# Fitting a nanobody to an Amycolatopsis aldolase

The nanobody covered a patch of β-strands and adjoining loops on ketohydroxyglutarate aldolase from Amycolatopsis, where hydrophobic side chains lay beside charged ones. The structures and effects on binding described here came from computation, so they are plausible estimates rather than measurements.

Target, possibly one domain of the enzyme: MAEQRKVIVSIADERLAEIPAVVRALEQAGLTVDSVLEPIGAVTGSIGQAGVAALQDVPGVRDVELQRDAGTR

Starting nanobody: EVQLVESGGGLVQPGGSLRLSCAASGFLMEEFIMSWVRQAPGKGLEWIGRIDKDDETEYNPSLQSLVTISRDNSKNTLYLQMNSLRAEDTATYYCARLREDRGSVLYWGQGTTVTVSS

Modelled complex:
């Protein structure tokens, strides 16, 4: 299987009213969305390692970070 | 460097209570909005609540009767008090630092795992 990386995407503050559109753009860029956390302006999901950098270029994205492991497995 | 380290998780019986801690380093927690989120096995992240710079709190309406967020700025530590725990509260709990004046997340901890089981 291709290696998947869990990521946390923070949404630009001026785009918080447009989160559904940003989520669709993230999906089009290859993100498999797990959660949309509107109260904290965050979208989480997974993407193949080669696609991580492309998420930074999605309109409405402020930053992309790799989600740290919370435990084993 | 900014670090957030959650602790206090473990096995607890249904109906029990638990207090989680989040120790911060590399920044003064009192200057930021802090939040708790959780992720149950096989599910997405769920927002629990946040505490602002004036120690005013806001909670997910579905959880507000069960949780209390507080912090001790002298210890640079955030707390989540959970009461009346049920199996559905089994999850990994994360603390998060938001930006100073906005609700966007900037940093996340590694999480601490709570298991509610007989």
């Amino acid at each position: 299987m291709a290696e998947q990386r869990k990521v946390i995407v923070s949404i630009a503050d001026e785009r918080l009213a447009e989160i559904p559109a940003v989520v669709r753009a993230l999906e089009q860029a290859g993100l498999t969305v797990d959660s949309v956390l509107e109260p904290i302006g965050a979208v989480t999901g997974s993407i193949g390692q080669a696609g991580v950098a492309a998420l930074q270029d999605v309109p409405g994205v402020r930053d992309v970070e790799l989600q740290r492991d919370a435990g084993t497995r | 460097e900014v670090q957030l380290v959650e602790s206090g998780g473990g096995l607890v019986q249904p109906g029990g209570s638990l207090r989680l801690s989040c120790a911060a380093s590399g920044f003064l927690m009192e200057e930021f909005i802090m939040s708790w989120v959780r992720q149950a096995p096989g599910k997405g992240l769920e927002w629990i609540g946040r505490i602002d710079k004036d120690d005013e709190t806001e909670y997910n309406p579905s959880l507000q009767s069960l949780v209390t967020i507080s912090r001790d700025n002298s210890k640079n530590t955030l707390y989540l008090q959970m009461n009346s725990l049920r199996a559905e509260d089994t999850a990994t709990y994360y603390c998060a630092r938001l930006r100073e004046d906005r609700g966007s997340v900037l940093y996340w901890g590694q999480g601490t795992t709570v298991t509610v089981s007989s």

Residues are numbered sequentially along each chain, not by an antibody scheme. At the start, the binder's Leu98, Val105 and Trp108 met target Ile40, while its Leu45 and Trp47 covered target Thr44 and Pro39. Each candidate was made from, and compared with, the best design so far, called the parent.

## D54G+R102Y

D54G+R102Y ranked about level with the parent, which was kept. In CDR3, the binder's third variable loop, Arg102 had rested against target Asp13, whereas tyrosine lay against target Leu16. Binder Ser104 lost its hydrogen bond to the backbone of target Ile11, perhaps offsetting the new hydrophobic contact. Position 54, in CDR2, had no lasting contact either way.

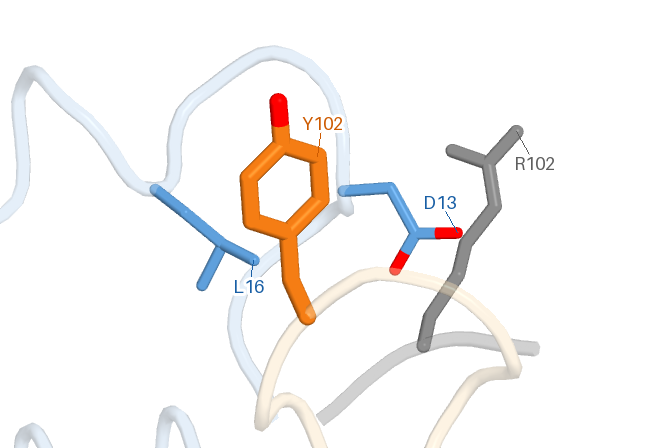
R102Y near target Asp13 and Leu16, with the old side chain gray, the new one orange and target residues blue. In every panel, a dashed line is a polar contact in that particular model; some don't hold up in repeat predictions, and the text doesn't count them.

## I33A+L106D

I33A+L106D brought a predicted gain and became the parent. Position 33, in CDR1, engaged the target neither before nor after. Leu106 had also lacked a partner, but aspartate grazed target Arg62. Trading an idle hydrophobic group for a complementary charge may have helped, although neither change was tested alone.

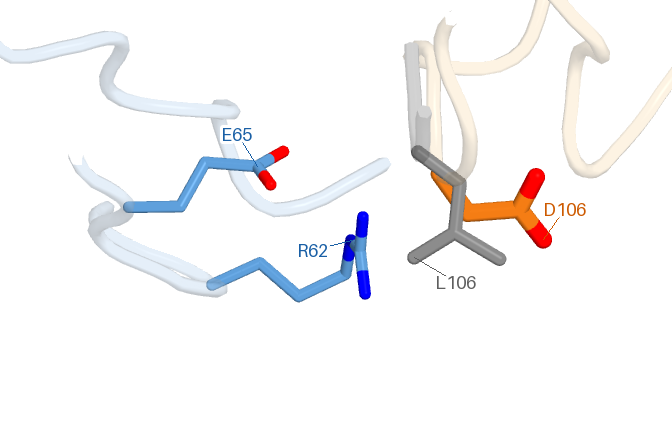
L106D with target Arg62 and Glu65.

## S35G+R99Y+R102I

S35G+R99Y+R102I ranked far worse. In the parent, binder Arg99 formed a salt bridge with target Asp13, despite lying near the like charge of target Arg62. Binder Ser35 and Arg102 only brushed the surface. Removing the salt bridge is a plausible cause, but the candidate could not be placed reliably on the target.

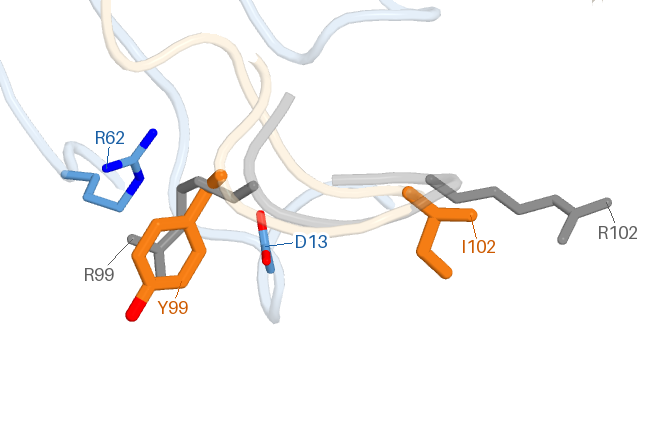
R99Y and R102I with target Asp13 and Arg62.

## M29F+D54G

M29F+D54G was predicted to be harmless, but offered no clear gain and was not kept. Neither site, in CDR1 and CDR2 respectively, held a consistent contact before or after.

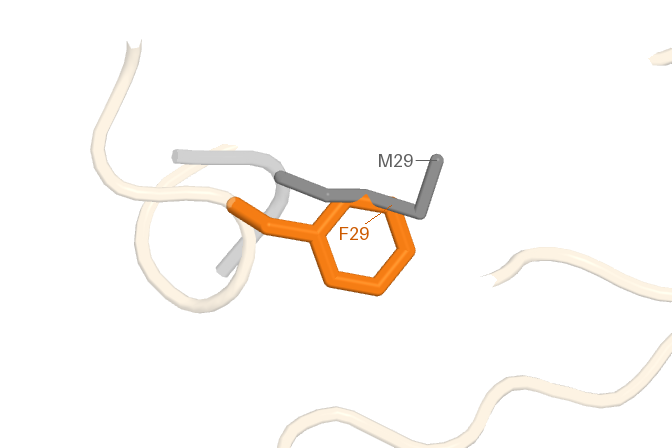
M29F, with no target residue close enough to draw.

## L98F+G103Y

L98F+G103Y was predicted to diminish binding. Binder Leu98 had leaned on target Ile40, and Gly103 had skimmed target Asp13, Leu16, Pro39 and Ile40. Aromatic rings may have crowded this part of CDR3, though the candidate's placement was too uncertain to tell.

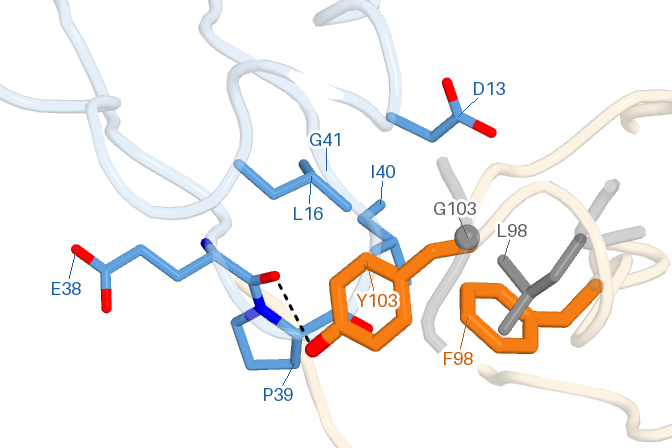
G103Y and L98F with target Asp13, Leu16, Pro39 and Ile40.

## M29I+A33T+G103S+S104G

M29I+A33T+G103S+S104G ranked worse, and no dependable complex emerged. Binder positions 29 and 33 had lacked steady partners, but Ser104 had hydrogen-bonded to target Asp13 and the backbone of Ile11. Losing its hydroxyl may have mattered, and moving the flexible glycine from 103 to 104 could have reshaped the loop.

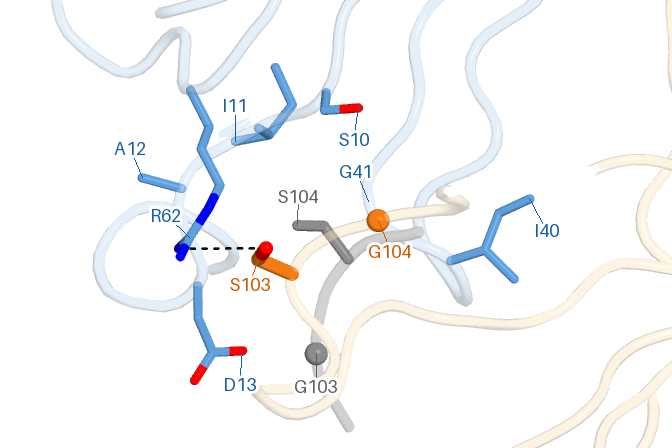
G103S and S104G with target residues including Ile11, Asp13 and Ile40.

## D52T+R102Y+V105A

D52T+R102Y+V105A was predicted to boost binding and was carried forward. Binder Ala105 kept valine's packing and backbone hydrogen bond with target Ile40, while its other backbone bond switched from target Arg62 to Ser10. Tyr102, like the arginine before it, only grazed target Leu16, and position 52 stayed without a partner.

Elsewhere, binder Val37, Trp47 and Arg50 gained packing against target Leu37, Ile40 and Pro39, respectively. The smaller alanine may have let the binder settle closer, but the credit belongs to the combination.

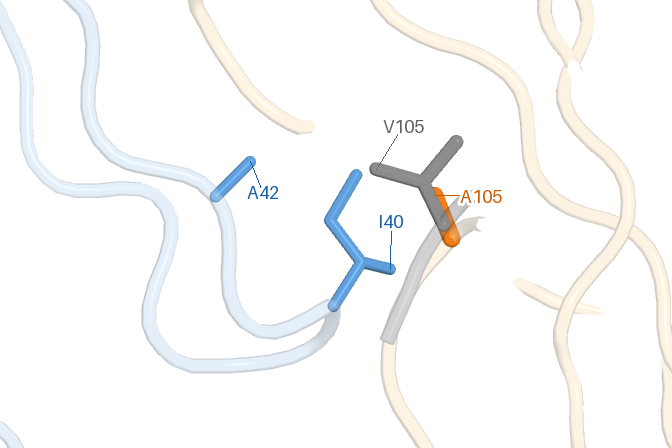
V105A with target Ile40 and Ala42.

## E100L

E100L ranked better and became the parent. Binder Glu100 had held a negative charge close to target Asp13, whereas leucine nestled against that residue. This single change probably relieved repulsion while supplying a surface for packing.

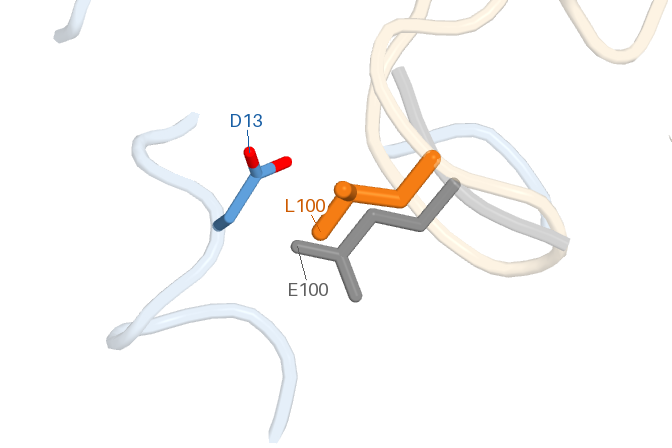
E100L with target Asp13.

## R50I+L100K+A105I+D106H

A large predicted loss followed R50I+L100K+A105I+D106H, with no trustworthy placement. Binder Arg50 had hydrogen-bonded to the backbone of target Pro39, which an isoleucine side chain cannot do. The candidate also enlarged Ala105 beside target Ile40, replaced Leu100 and removed the acid near target Arg62. Any attraction between Lys100 and target Asp13 apparently failed to compensate.

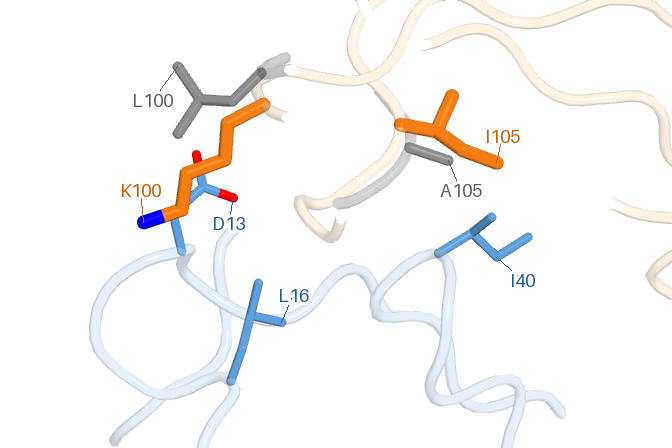
A105I and L100K with target Asp13, Leu16 and Ile40.

## R50Y+L100R+Y102F+D106Y

R50Y+L100R+Y102F+D106Y was predicted to be very harmful. Binder Tyr50 merely brushed target Pro39 and Ile40, without arginine's hydrogen bond, and Arg100 and Phe102 made no lasting contact. Binder Val37, Arg99 and Ser104 also lost interactions. Tyr106 did settle against target Ser10, but that seemed small recompense for a loosened hold around target Pro39 and Asp13.

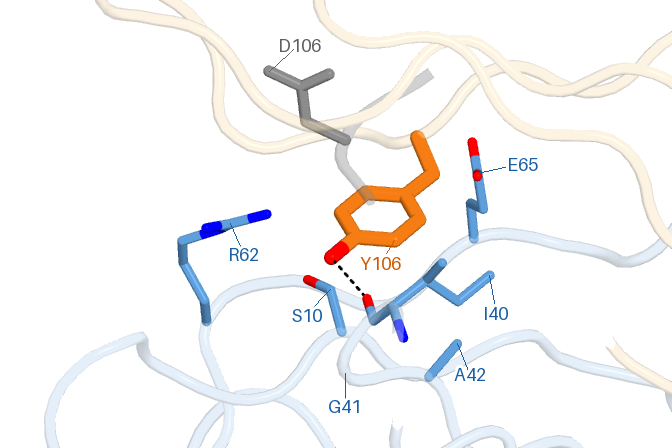
D106Y with target residues including Ser10, Arg62 and Glu65.

## M29F+E31S+D54G+D55G

M29F+E31S+D54G+D55G was predicted to be helpful and became the parent. None of these CDR1 and CDR2 positions touched the target steadily before or after, so contacts do not explain the gain. M29F+D54G had been neutral in an earlier parent, which hints at a role for E31S or D55G without establishing one.

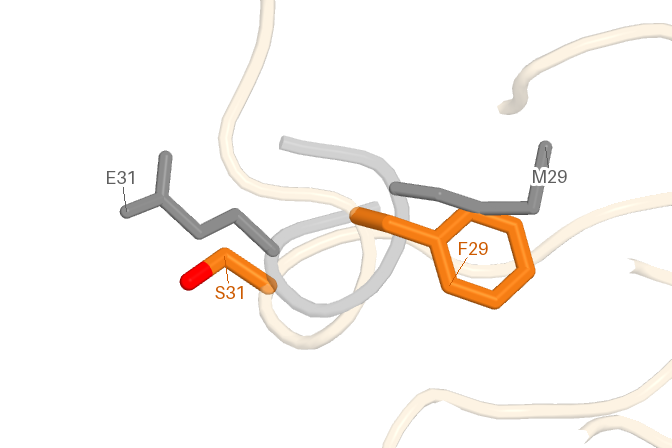
M29F and E31S, with no target residue near enough to show.

## T52D+L100G

T52D+L100G ranked far worse. Glycine gave up leucine's contact with target Asp13, and the framework lost packing between binder Val37 and target Leu37, and between binder Leu45 and target Thr44. A more flexible CDR3 could be responsible, although the restored Asp52 may have contributed without making a steady contact.

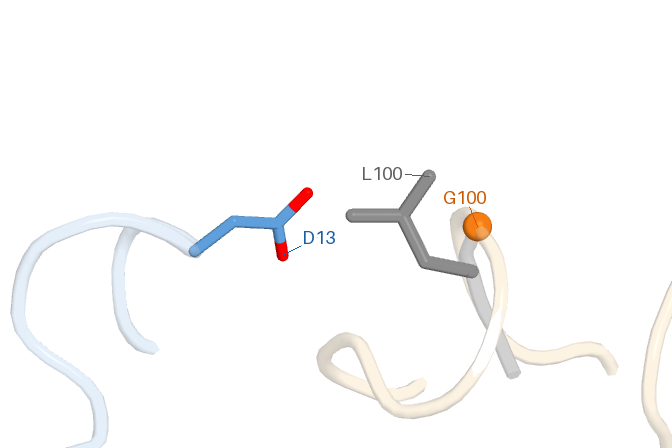
L100G with target Asp13.

## E30S

E30S left the ranking essentially unchanged, and the parent stayed. Neither side chain at this CDR1 site engaged the target, suggesting that removing negative charge was not automatically useful.

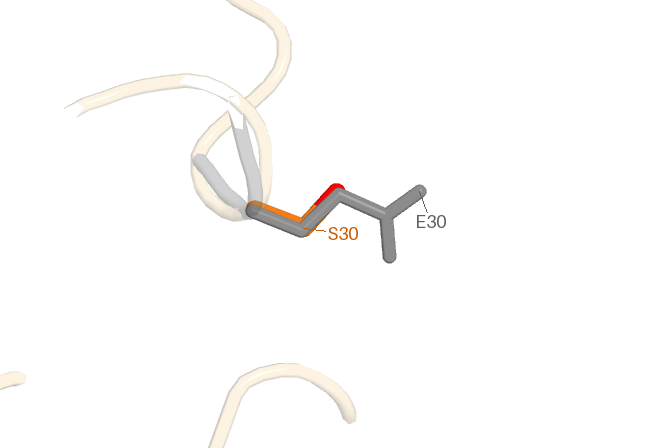
E30S, with no target residue within drawing range.

## L28T+E30S+L100S

L28T+E30S+L100S produced a predicted loss. Binder Ser100 scarcely reached target Asp13, against which leucine had rested, while positions 28 and 30 remained without partners. Since E30S alone was neutral, the shorter side chain at 100 is a likely cause, though L28T cannot be excluded.

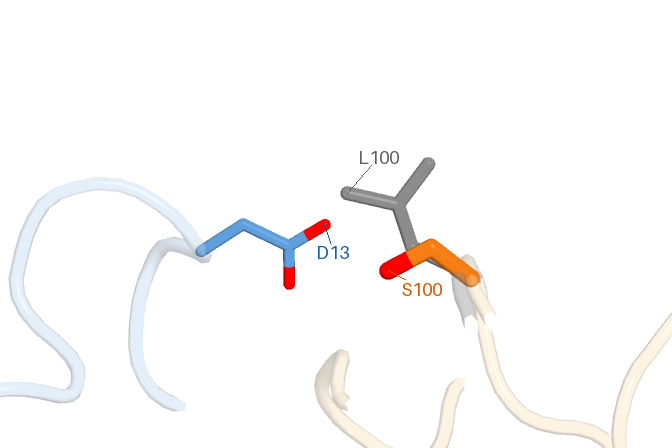
L100S with target Asp13.

## L28T+E30S+T52D+K53T

L28T+E30S+T52D+K53T was predicted to diminish binding sharply. None of these positions had a consistent contact in either design, yet binder Val37 lost its packing with target Leu37, and Ala105 its hydrogen bond to target Ser10. The effect was presumably indirect. T52D had again accompanied a large loss, making it a suspect.

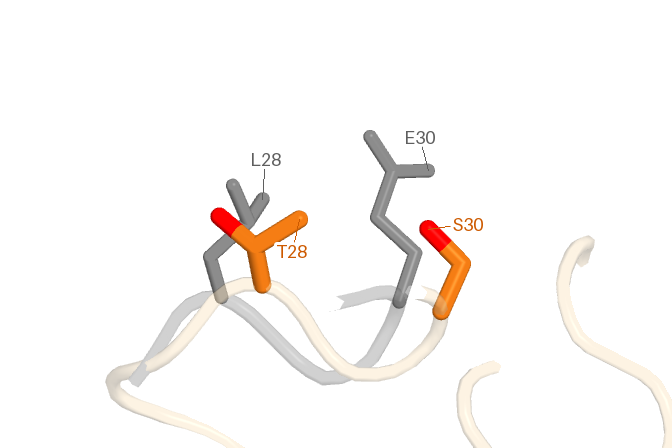
L28T and E30S, with no target residue close enough to draw.

## G103R+A105Y+D106Y

G103R+A105Y+D106Y ranked far worse, and its position on the target was unresolved. Binder Gly103 and Ala105 had lain by target Ile40, and Asp106 by target Arg62. Three bulky replacements may have kept the CDR3 backbone from reaching its hydrogen-bonding partners.

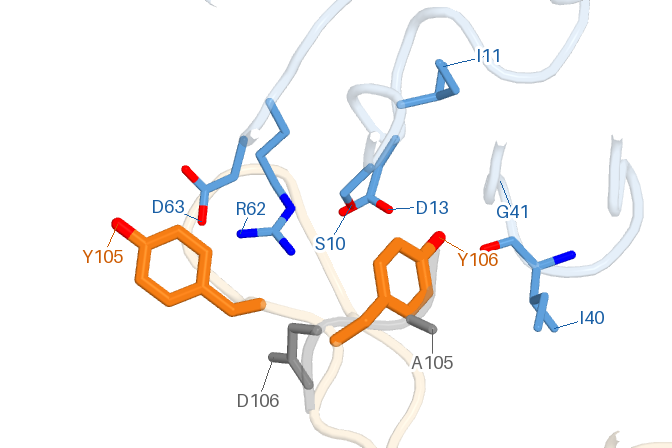
A105Y and D106Y laid onto the parent's pose, with target residues including Ser10, Ile40 and Arg62.

## A105M

A105M was predicted to be harmful. Methionine kept the backbone bond to target Ile40 and spread across target Ile8, Ile40 and Ala42, but lost alanine's backbone bonds to target Ser10 and Arg62. Binder Trp108 left target Ile40 and bonded to Glu65, while binder Trp47 gained contact with target Leu37. The added contacts apparently did not repay those displaced.

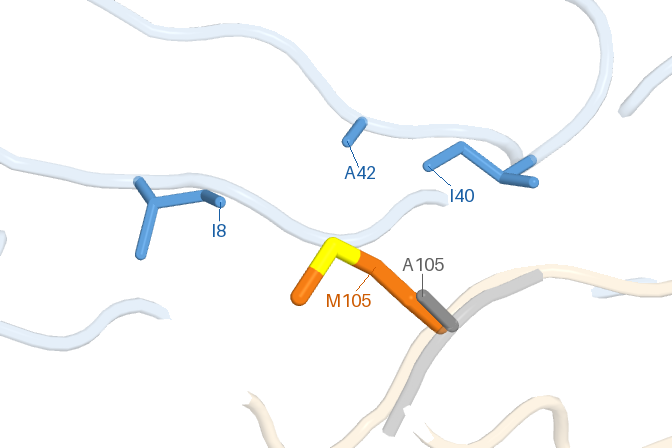
A105M with target Ile8, Ile40 and Ala42.

## The final design

The best design carried M29F+E31S+I33A+D52T+D54G+D55G+E100L+R102Y+V105A+L106D. It ranked far better than the start, and its interface was predicted with moderate confidence.

Final sequence: EVQLVESGGGLVQPGGSLRLSCAASGFLFESFAMSWVRQAPGKGLEWIGRITKGGETEYNPSLQSLVTISRDNSKNTLYLQMNSLRAEDTATYYCARLRLDYGSADYWGQGTTVTVSS

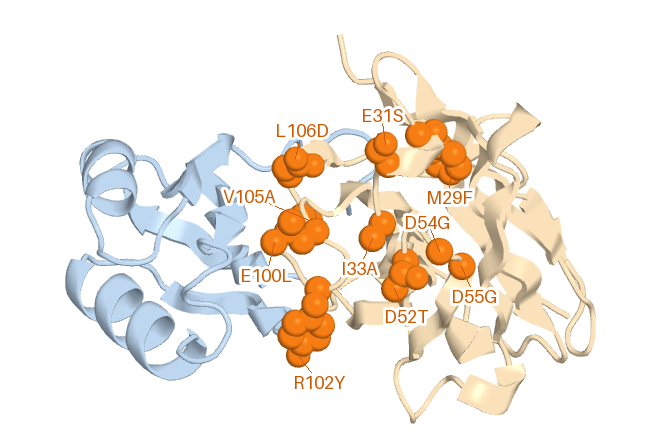
The whole final complex, with the target pale blue, the binder pale orange and side chains that differ from the start as orange spheres.

## What this target wants from a binder

The predictions favor hydrophobic cover for target Leu37, Pro39 and Ile40, supplied here by framework Val37, Leu45, Trp47 and Trp108 together with CDR3 Leu98. Polar anchors complete the modelled interface: binder Arg50 bonds to the backbone of target Pro39, Arg99 pairs with target Asp13, and Ser104 bonds to target Ile11 and Asp13.

The clearest preferences, each supported by a single change, are leucine over glutamate at binder position 100 and alanine over methionine at 105. They suggest a sizeable uncharged side chain beside target Asp13, and a small one where the backbone approaches target Ile40. Combined changes more tentatively favor glycine at 103, aspartate at 106 and threonine over aspartate at 52.

The predictions argue against charged or very short side chains at 100, bulk at 103 or 105, and replacing the polar anchors, although most of those changes were tried only alongside others.